Researcher: What surface does this nanobody cover on Rv2910c, an uncharacterized protein from Mycobacterium tuberculosis?

The target sequence: MCAVLDRSMLSVAEISDRLEIQQLLVDYSSAIDQRRFDDLDRVFTPDAYIDYRALGGIDGRYPKIKQWLSQVLGNFPVYAHMLGNFSVRVDGDTASSRVICFNPMVFAGDRQQVLFCGLWYDDDFVRTPDGWRIIRRVETKCFQKMM

The starting nanobody: QVQLVETGGGLVQPGGSLRLSCTASGFDFEIYNMNWVRQAPGKGLEWLSGIIPILGFTYYVDSVKGRFTISRDNAKNTLYLQMNSLQPDDTAVYFCARNKSGRPGILDGLAYWGQGTQVTVSS

Predicted structure:
């Protein structure tokens, strides 16, 4: 009797969902780091709620946050959003995740100053006809230091 | 229509203080960098201070650092400049201005300007 053994394996469908969600999170960082802000339309639902206030940003619906990102990131000529420690849960047509983001940002005014941010993204996802999308994102501060 | 309207200018004695306000309309105020710029009589434009829409991060030209404080109130769509320890060479028309895109301390990156408010520092 081997019913216990099936608990150790993810289904092909669950593996596919987890990989797609991880790629979606990477696609966010790629879009932001390349300043291709229109590519975020494939990451978020059109009415997603995003809260970036924990690290001194704003909150709002995706269209406002997209515009804010395109403006505020002009103050930092060089930056990166490196993601790690992906924790993903899939439940049918919804999912959630927590990832850490390491986010150094070089400040435009003084080329030797770098704002170092560490933060978590807590995300909720929905399956859409075009794939998985983020419907809700909340940022939590890990650390922040100007050097 | 993007509109920026400065108020709070006036005559003040040396060593005095003034607080300038800039009320914004026609755009989503909290998204953009905001700046103060001045023009002394017979002189060119001088960028003074900016505030970016993250962390309330602020920056200043050296000549006003420690005396002037920029701030913003997003709920009121209002930018402020608190000016302390005013001296006669602070006499100028003071403008608020919005960045086209984020780049601190660069006059040619400013797209929209108010009409200005006169500050006169004299005995």
């Amino acid at each position: 009797m081997c019913a216990v053994l099936d608990r150790s394996m993810l289904s092909v469908a669950e593996i596919s969902d987890r990989l797609e969600i991880q790629q979606l999170l990477v696609d966010y960082s790629s879009a932001i780091d390349q300043r291709r802000f229109d590519d975020l339309d494939r990451v978020f639902t059109p009415d997603a709620y995003i809260d970036y206030r924990a690290l001194g940003g704003i909150d709002g619906r995706y269209p406002k946050i997209k515009q804010w990102l395109s403006q505020v990131l002009g103050n930092f000529p060089v930056y990166a959003h490196m993601l790690g420690n992906f924790s993903v849960r899939v439940d049918g047509d919804t999912a959630s995740s927590r990832v850490i983001c390491f986010n150094p940002m070089v400040f435009a005014g003084d080329r030797q100053q770098v704002l170092f941010c560490g933060l978590w993204y807590d995300d909720d996802f929905v399956r859409t006809p075009d794939g998985w999308r983020i419907i809700r994102r909340v940022e939590t501060k890990c650390f922040q230091k100007m050097m | 229509q993007v509109q920026l309207v400065e108020t709070g200018g006036g005559l003040v004695q040396p060593g005095g203080s003034l607080r300038l306000s800039c009320t914004a309309s026609g755009f989503d105020f909290e998204i953009y960098n905001m700046n103060w710029v001045r023009q002394a009589p017979g002189k060119g434009l001088e960028w003074l201070s900016g505030i970016i829409p993250i962390l309330g991060f602020t920056y200043y030209v050296d000549s006003v650092k420690g005396r002037f404080t920029i701030s913003r109130d997003n709920a009121k769509n209002t930018l402020y400049l608190q000016m302390n320890s005013l001296q006669p060479d602070d006499t100028a028309v003071y403008f608020c201005a919005r960045n086209k895109s984020g780049r601190p301390g660069i006059l040619d990156g400013l797209a929209y300007w108010g009409q200005g408010t006169q500050v006169t520092v004299s005995s």

Modeller: It covers a helical stretch of the target from K64 to N75, where hydrophobic W68 and V72 lie among polar residues, along with nearby loops carrying G56, F76 and F107. Numbering is sequential along each chain, with no antibody scheme. All structures and binding outcomes here are computer predictions, not measurements.

Researcher: Take the starting nanobody as the working design. What does I to Q at position 54, in CDR2, do?

Modeller: Predicted affinity is about the same, so I54 stays. Isoleucine rests against target W68, V72 and F76, whereas glutamine hydrogen-bonds to the backbone of target L55. That bond may offset the lost hydrophobic contact.

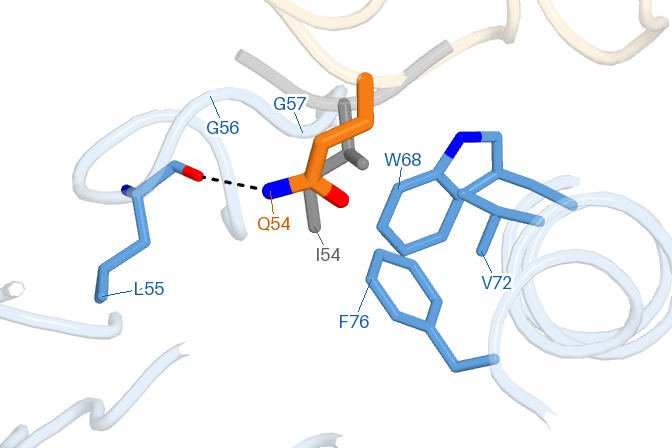
I to Q at position 54, with the old side chain gray, the new one orange, and target residues including L55, W68 and F76 blue. The close-ups each come from a single predicted structure, whose polar contacts are dashed; the description keeps to bonds found in a majority of the models.

Researcher: And N to S at position 33 in CDR1, with K to N at position 100 in CDR3?

Modeller: The mutant slightly underperforms in silico and is set aside. N33 hydrogen-bonds to target N75, which the shorter serine hardly reaches. N100 gains a backbone hydrogen bond to target Q71, which lysine only grazes, but this and gains elsewhere apparently fail to compensate.

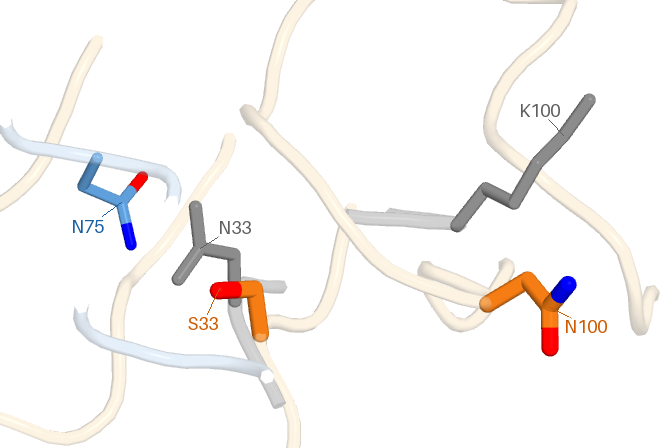
N to S at position 33 and K to N at position 100, with target N75.

Researcher: What about Y to Q at position 32 in CDR1, with L to M at position 55 in CDR2?

Modeller: Predicted affinity falls, so neither is kept. Glutamine loses the tyrosine's hydrogen bond to target Q67 and its contact with Q71. Methionine reaches target F76, M105, L115 and C117, and its backbone bond moves from target G56 to L55. Binder D28 also loses its salt bridge to target K64. Either mutation could be responsible.

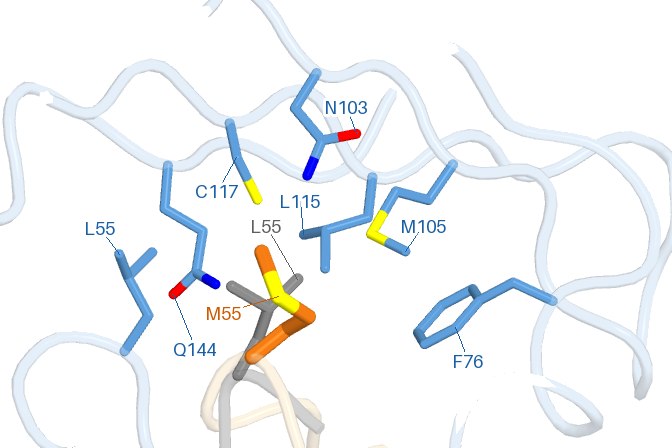
L to M at position 55 near target L55, F76 and M105, with the old binder laid onto the new pose.

Researcher: How does I to H at position 31, in CDR1, fare?

Modeller: Predicted affinity falls sharply, and I31 stays. Isoleucine lies against target Q67, W68 and Q71, but with histidine the binder cannot be placed reliably. A polar ring probably suits this helix face less than an aliphatic side chain does.

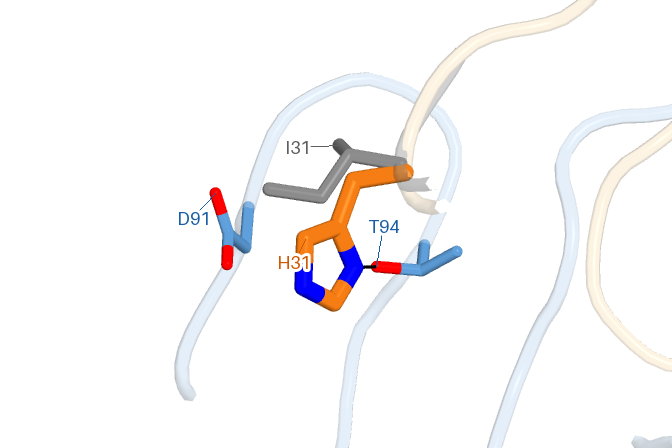
I to H at position 31 with target D91 and T94, the old binder overlaid on the new pose.

Researcher: Consider I to W at position 52 in CDR2, with R to N at position 103 in CDR3.

Modeller: This is expected to be a far weaker binder and is dropped. I52 sits against target N75 and F76, while R103 only skims the surface. The mutant has no dependable binding geometry. Tryptophan may be too bulky, though its effect is not isolated.

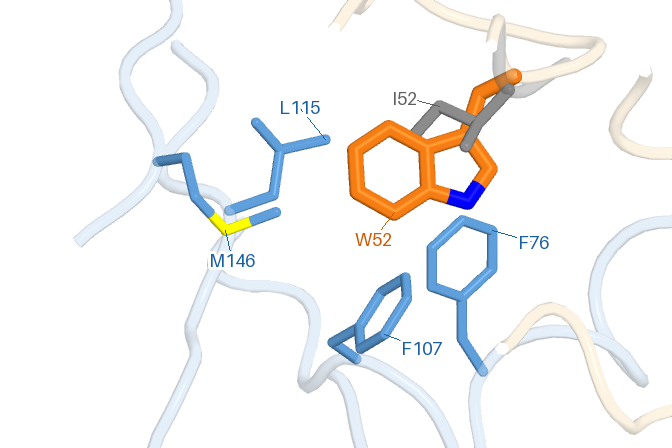
I to W at position 52 with target F76, F107 and L115, the old binder overlaid on the new pose.

Researcher: What does I to V at position 54 give?

Modeller: Essentially unchanged predicted affinity, so the working design stands. The smaller valine still meets target V72 and F76 but no longer W68, suggesting that this particular contact is dispensable.

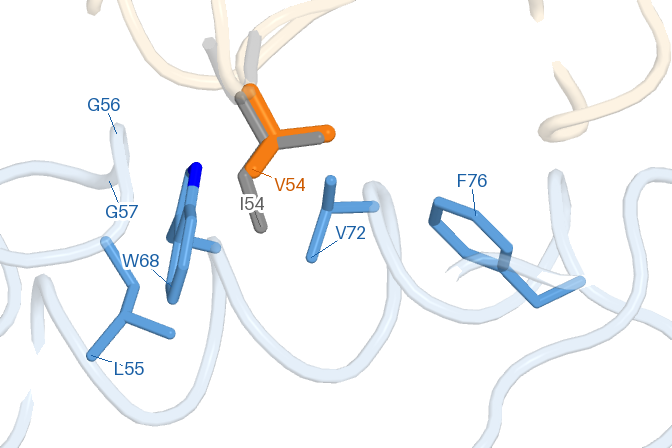
I to V at position 54, with target W68, V72 and F76.

Researcher: And Y to F at position 32, with L to N at position 55?

Modeller: Predicted affinity rises, and both enter the working design. F32 loses the hydrogen bond to target Q67 but keeps a ring against Q71. N55 gives up leucine's contacts with target L55 and Q144 while preserving the backbone bond to G56, which binder I54 now touches too. Asparagine may suit the loop's shape, but neither mutation can be credited alone.

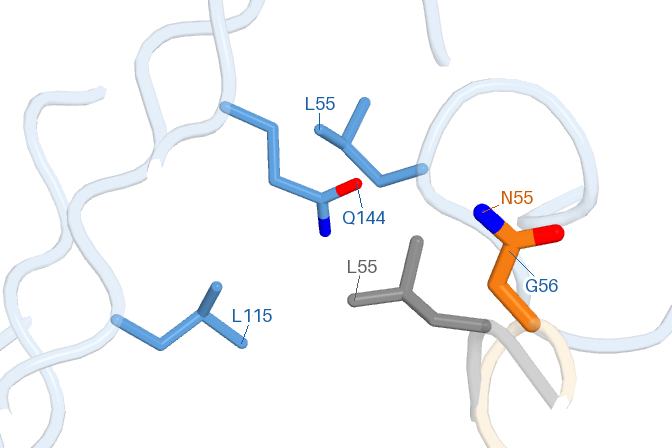
L to N at position 55, with target L55, G56 and Q144.

Researcher: What happens with S to G at position 101, in CDR3?

Modeller: Predicted affinity is slightly higher, and G101 is carried forward. Both residues merely brush target Q71. Binder Y59 loses contact with target F107, and binder G102 loses a backbone bond to target N75, so the contacts do not explain the gain.

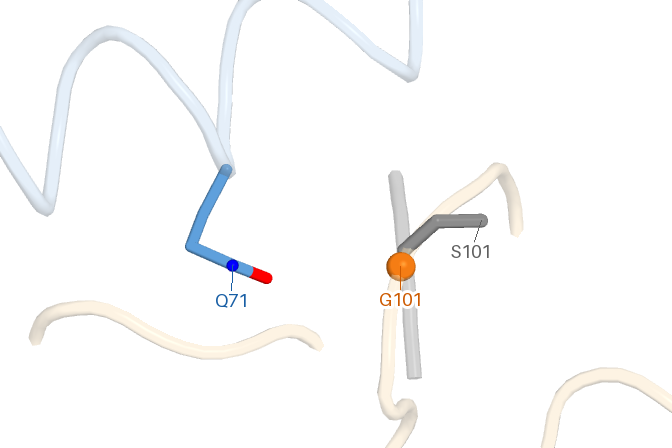
S to G at position 101, with target Q71.

Researcher: How about R to G at position 103?

Modeller: Predicted affinity is probably lower, so R103 remains. Arginine and glycine both make only marginal contact around target G74 and N75. The binder shifts, bringing its Y59 to target N75 and F107, which leaves the cause unclear.

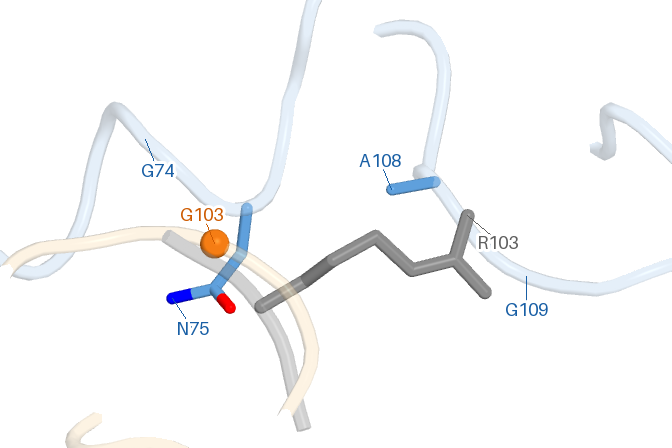
R to G at position 103, with target G74, N75 and A108.

Researcher: Take D to N at position 28 in CDR1, with P to S at position 53 in CDR2.

Modeller: The mutant greatly underperforms in silico and is discarded. D28 scarcely meets target K64 in the working design, but P53 nestles against target W68 and V72, with a backbone hydrogen bond to W68. The mutant's placement is uncertain. Losing proline's rigidity may matter, as may losing the negative charge.

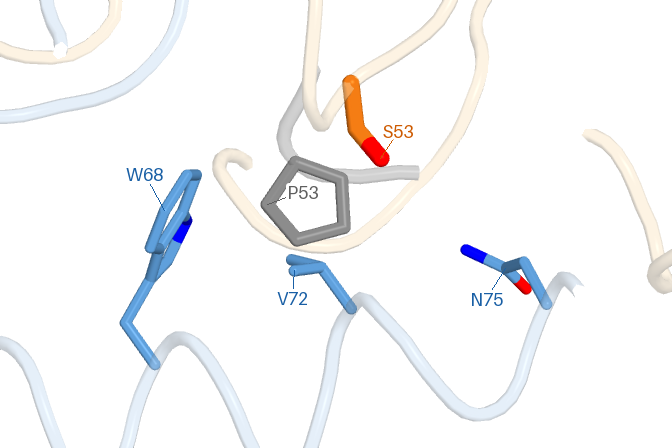
P to S at position 53, with target W68, V72 and N75.

Researcher: What of I to Y at position 31, with I to T at position 52?

Modeller: Predicted affinity is far lower, so both isoleucines stay. I31 covers target K64, Q67 and W68, and I52 covers N75 and F76. No trustworthy arrangement emerges for the mutant. A large ring at one site and a small polar group at the other could each spoil the hydrophobic fit.

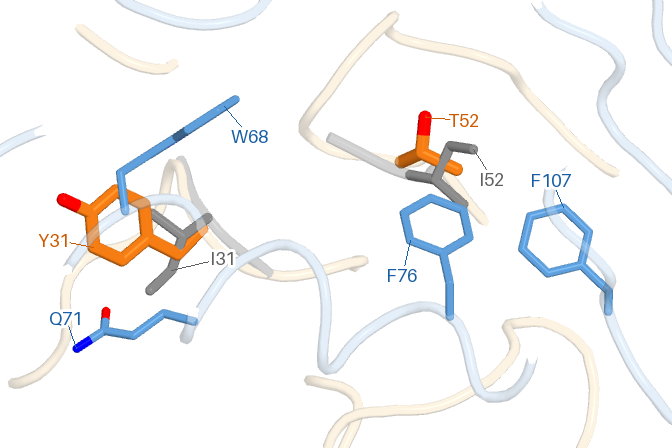
I to Y at position 31 and I to T at position 52 with target W68, Q71 and F76, the old binder overlaid on the new pose.

Researcher: And P to Q at position 104, in CDR3?

Modeller: Predicted affinity holds about level, and P104 stays. Proline and glutamine both just graze target N75, so the added amide seems to find no partner.

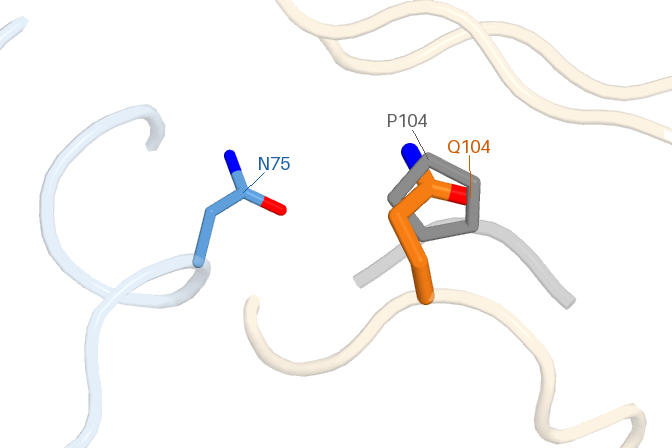
P to Q at position 104, with target N75.

Researcher: What does P to W at position 53 do?

Modeller: Predicted affinity falls steeply, and proline is retained. Its close fit against target W68 and V72 gives way to a complex that cannot be modelled with confidence. Together with the serine mutant, this suggests a need for proline's compact ring or its constrained backbone.

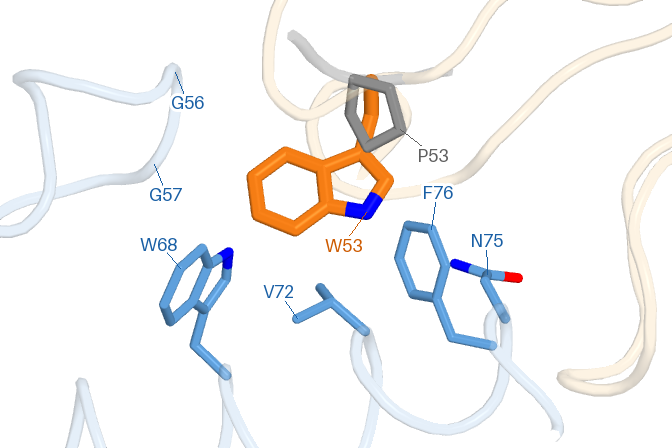
P to W at position 53 with target W68, V72 and F76, the old binder overlaid on the new pose.

Researcher: Suppose R to G at position 103 comes with P to V at position 104.

Modeller: The mutant roughly matches the working design in silico and is not adopted. G103 makes a backbone hydrogen bond to target N75, which arginine only brushes, while valine stays as peripheral as proline. Binder Y59 regains target F107, with no evident net benefit.

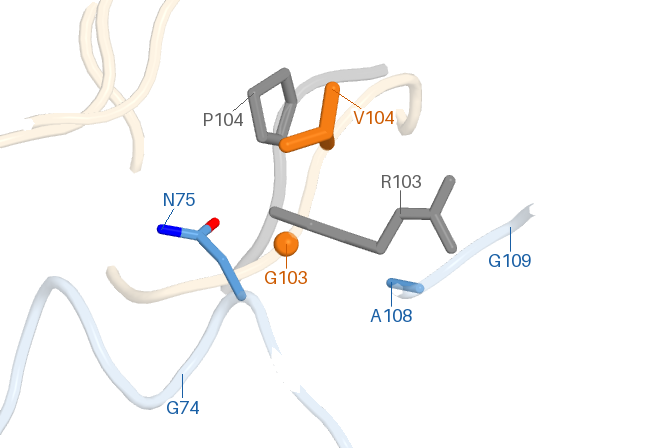
R to G at position 103 and P to V at position 104, with target G74, N75 and A108.

Researcher: How about I to Y at position 31, with F to I at position 57 in CDR2?

Modeller: It is expected to be a much weaker binder, so neither is kept. Tyrosine retains isoleucine's contacts, adding target I58 and a hydrogen bond to the K64 backbone. I57 adds target F76 and M146 to phenylalanine's F107 and L115. However, binder E30 and F32 lose their packing against target K64 and Q71, respectively, and P53 loses its bond to target W68. Tyrosine's bulk may be displacing its neighbours.

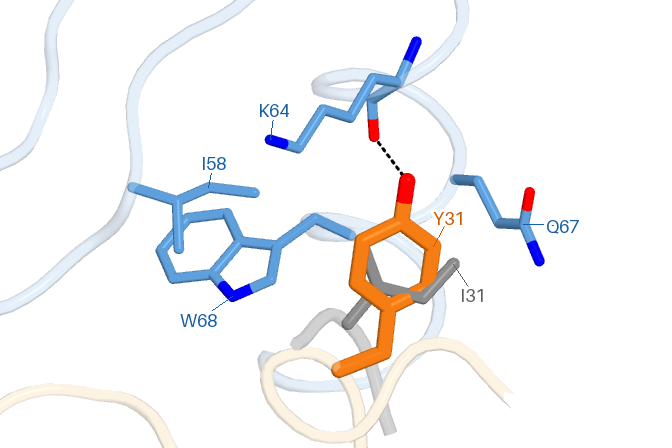
I to Y at position 31, with target I58, K64, Q67 and W68.

Researcher: And I to L at position 54, with F to I at position 57?

Modeller: This slightly outperforms the working design in silico, and both are adopted. L54 keeps target G56 and F76 but loses V72, while I57 keeps target F107 but loses L115. Those contacts do not account for the gain. Since I57 is tolerated here, tyrosine is the likelier problem in the previous mutant.

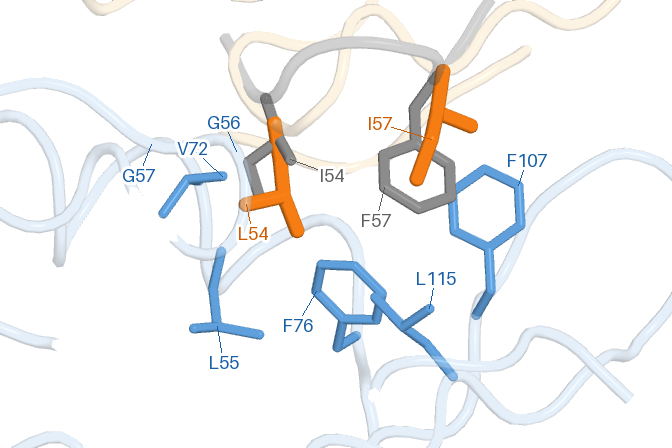
I to L at position 54 and F to I at position 57, with target G56, F76 and F107.

Researcher: What about P to V at position 104 by itself?

Modeller: Predicted affinity is higher, and V104 joins the working design. Proline at this stage leans on target A108, whereas valine makes a backbone hydrogen bond to target N75. Removing the proline ring may free the backbone to do so. In the earlier pairing, G103 may have masked the benefit, though CDR2 also differs.

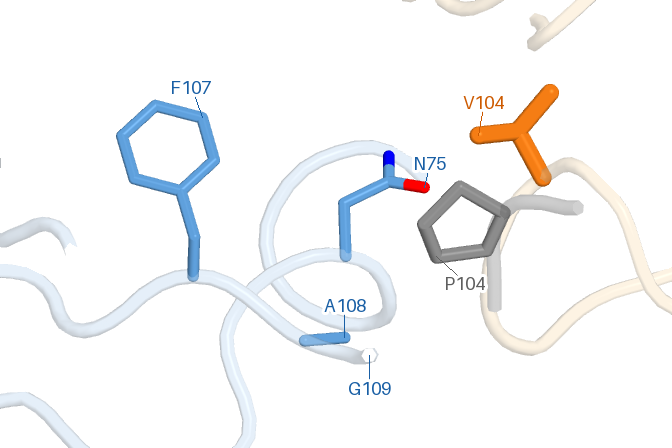
P to V at position 104, with target N75, F107 and A108.

Researcher: And N to R at position 55, with G to K at position 101?

Modeller: Predicted affinity hardly moves, so neither is taken. Like asparagine, arginine bonds to the backbone of target G56 and to Q144, and it adds packing against L115 and Q144. Lysine finds no lasting partner where glycine grazes target Q71. The added length and charge bring no apparent advantage.

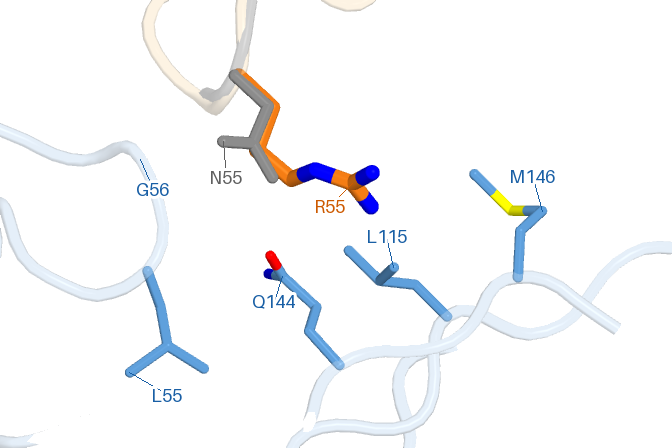
N to R at position 55, with target G56, L115 and Q144.

Researcher: Which design comes out best overall?

Modeller: The one carrying F32, L54, N55, I57, G101 and V104, whose predicted affinity is far higher than the starting nanobody's and whose interface is modelled with confidence.

Its sequence: QVQLVETGGGLVQPGGSLRLSCTASGFDFEIFNMNWVRQAPGKGLEWLSGIIPLNGITYYVDSVKGRFTISRDNAKNTLYLQMNSLQPDDTAVYFCARNKGGRVGILDGLAYWGQGTQVTVSS

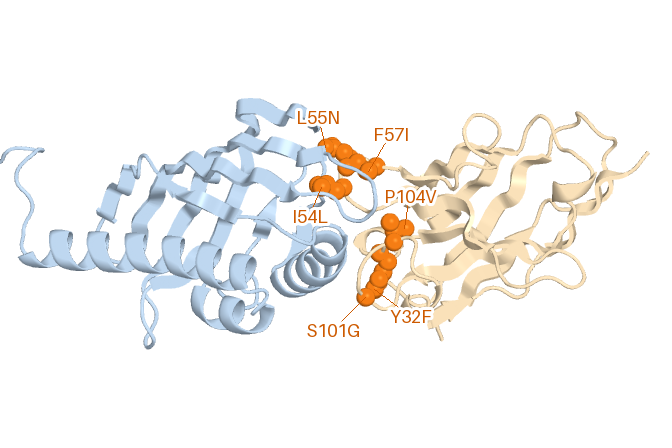
The whole final complex, with the target pale blue, the binder pale orange, and side chains that differ from the start as orange spheres.

Researcher: So what does this target want from a binder?

Modeller: The predictions favor compact hydrophobic side chains against the target helix and neighbouring F76, supplied by binder I31, I52 and P53. Around them, acidic D28 and E30 pair with target K64, aromatic F32 lies against target Q71, and the N33 amide bonds to target N75, although no mutant isolates those roles.

They also favor keeping backbone hydrogen bonds from binder position 53 to target W68, from 55 to G56, and from 104 to N75, with valine preferred over proline at 104 in the final setting. Binder position 54 is permissive, accepting isoleucine, valine, leucine or glutamine. Position 55 accommodates asparagine or arginine, and either hydrophobic residue tried at 57 covers target F107.

They disfavor histidine at 31 and tryptophan at 53 and, on evidence from paired mutations only, tyrosine at 31, tryptophan or threonine at 52, and serine at 53. Extra contacts are unlikely to raise predicted affinity if they disturb that central fit.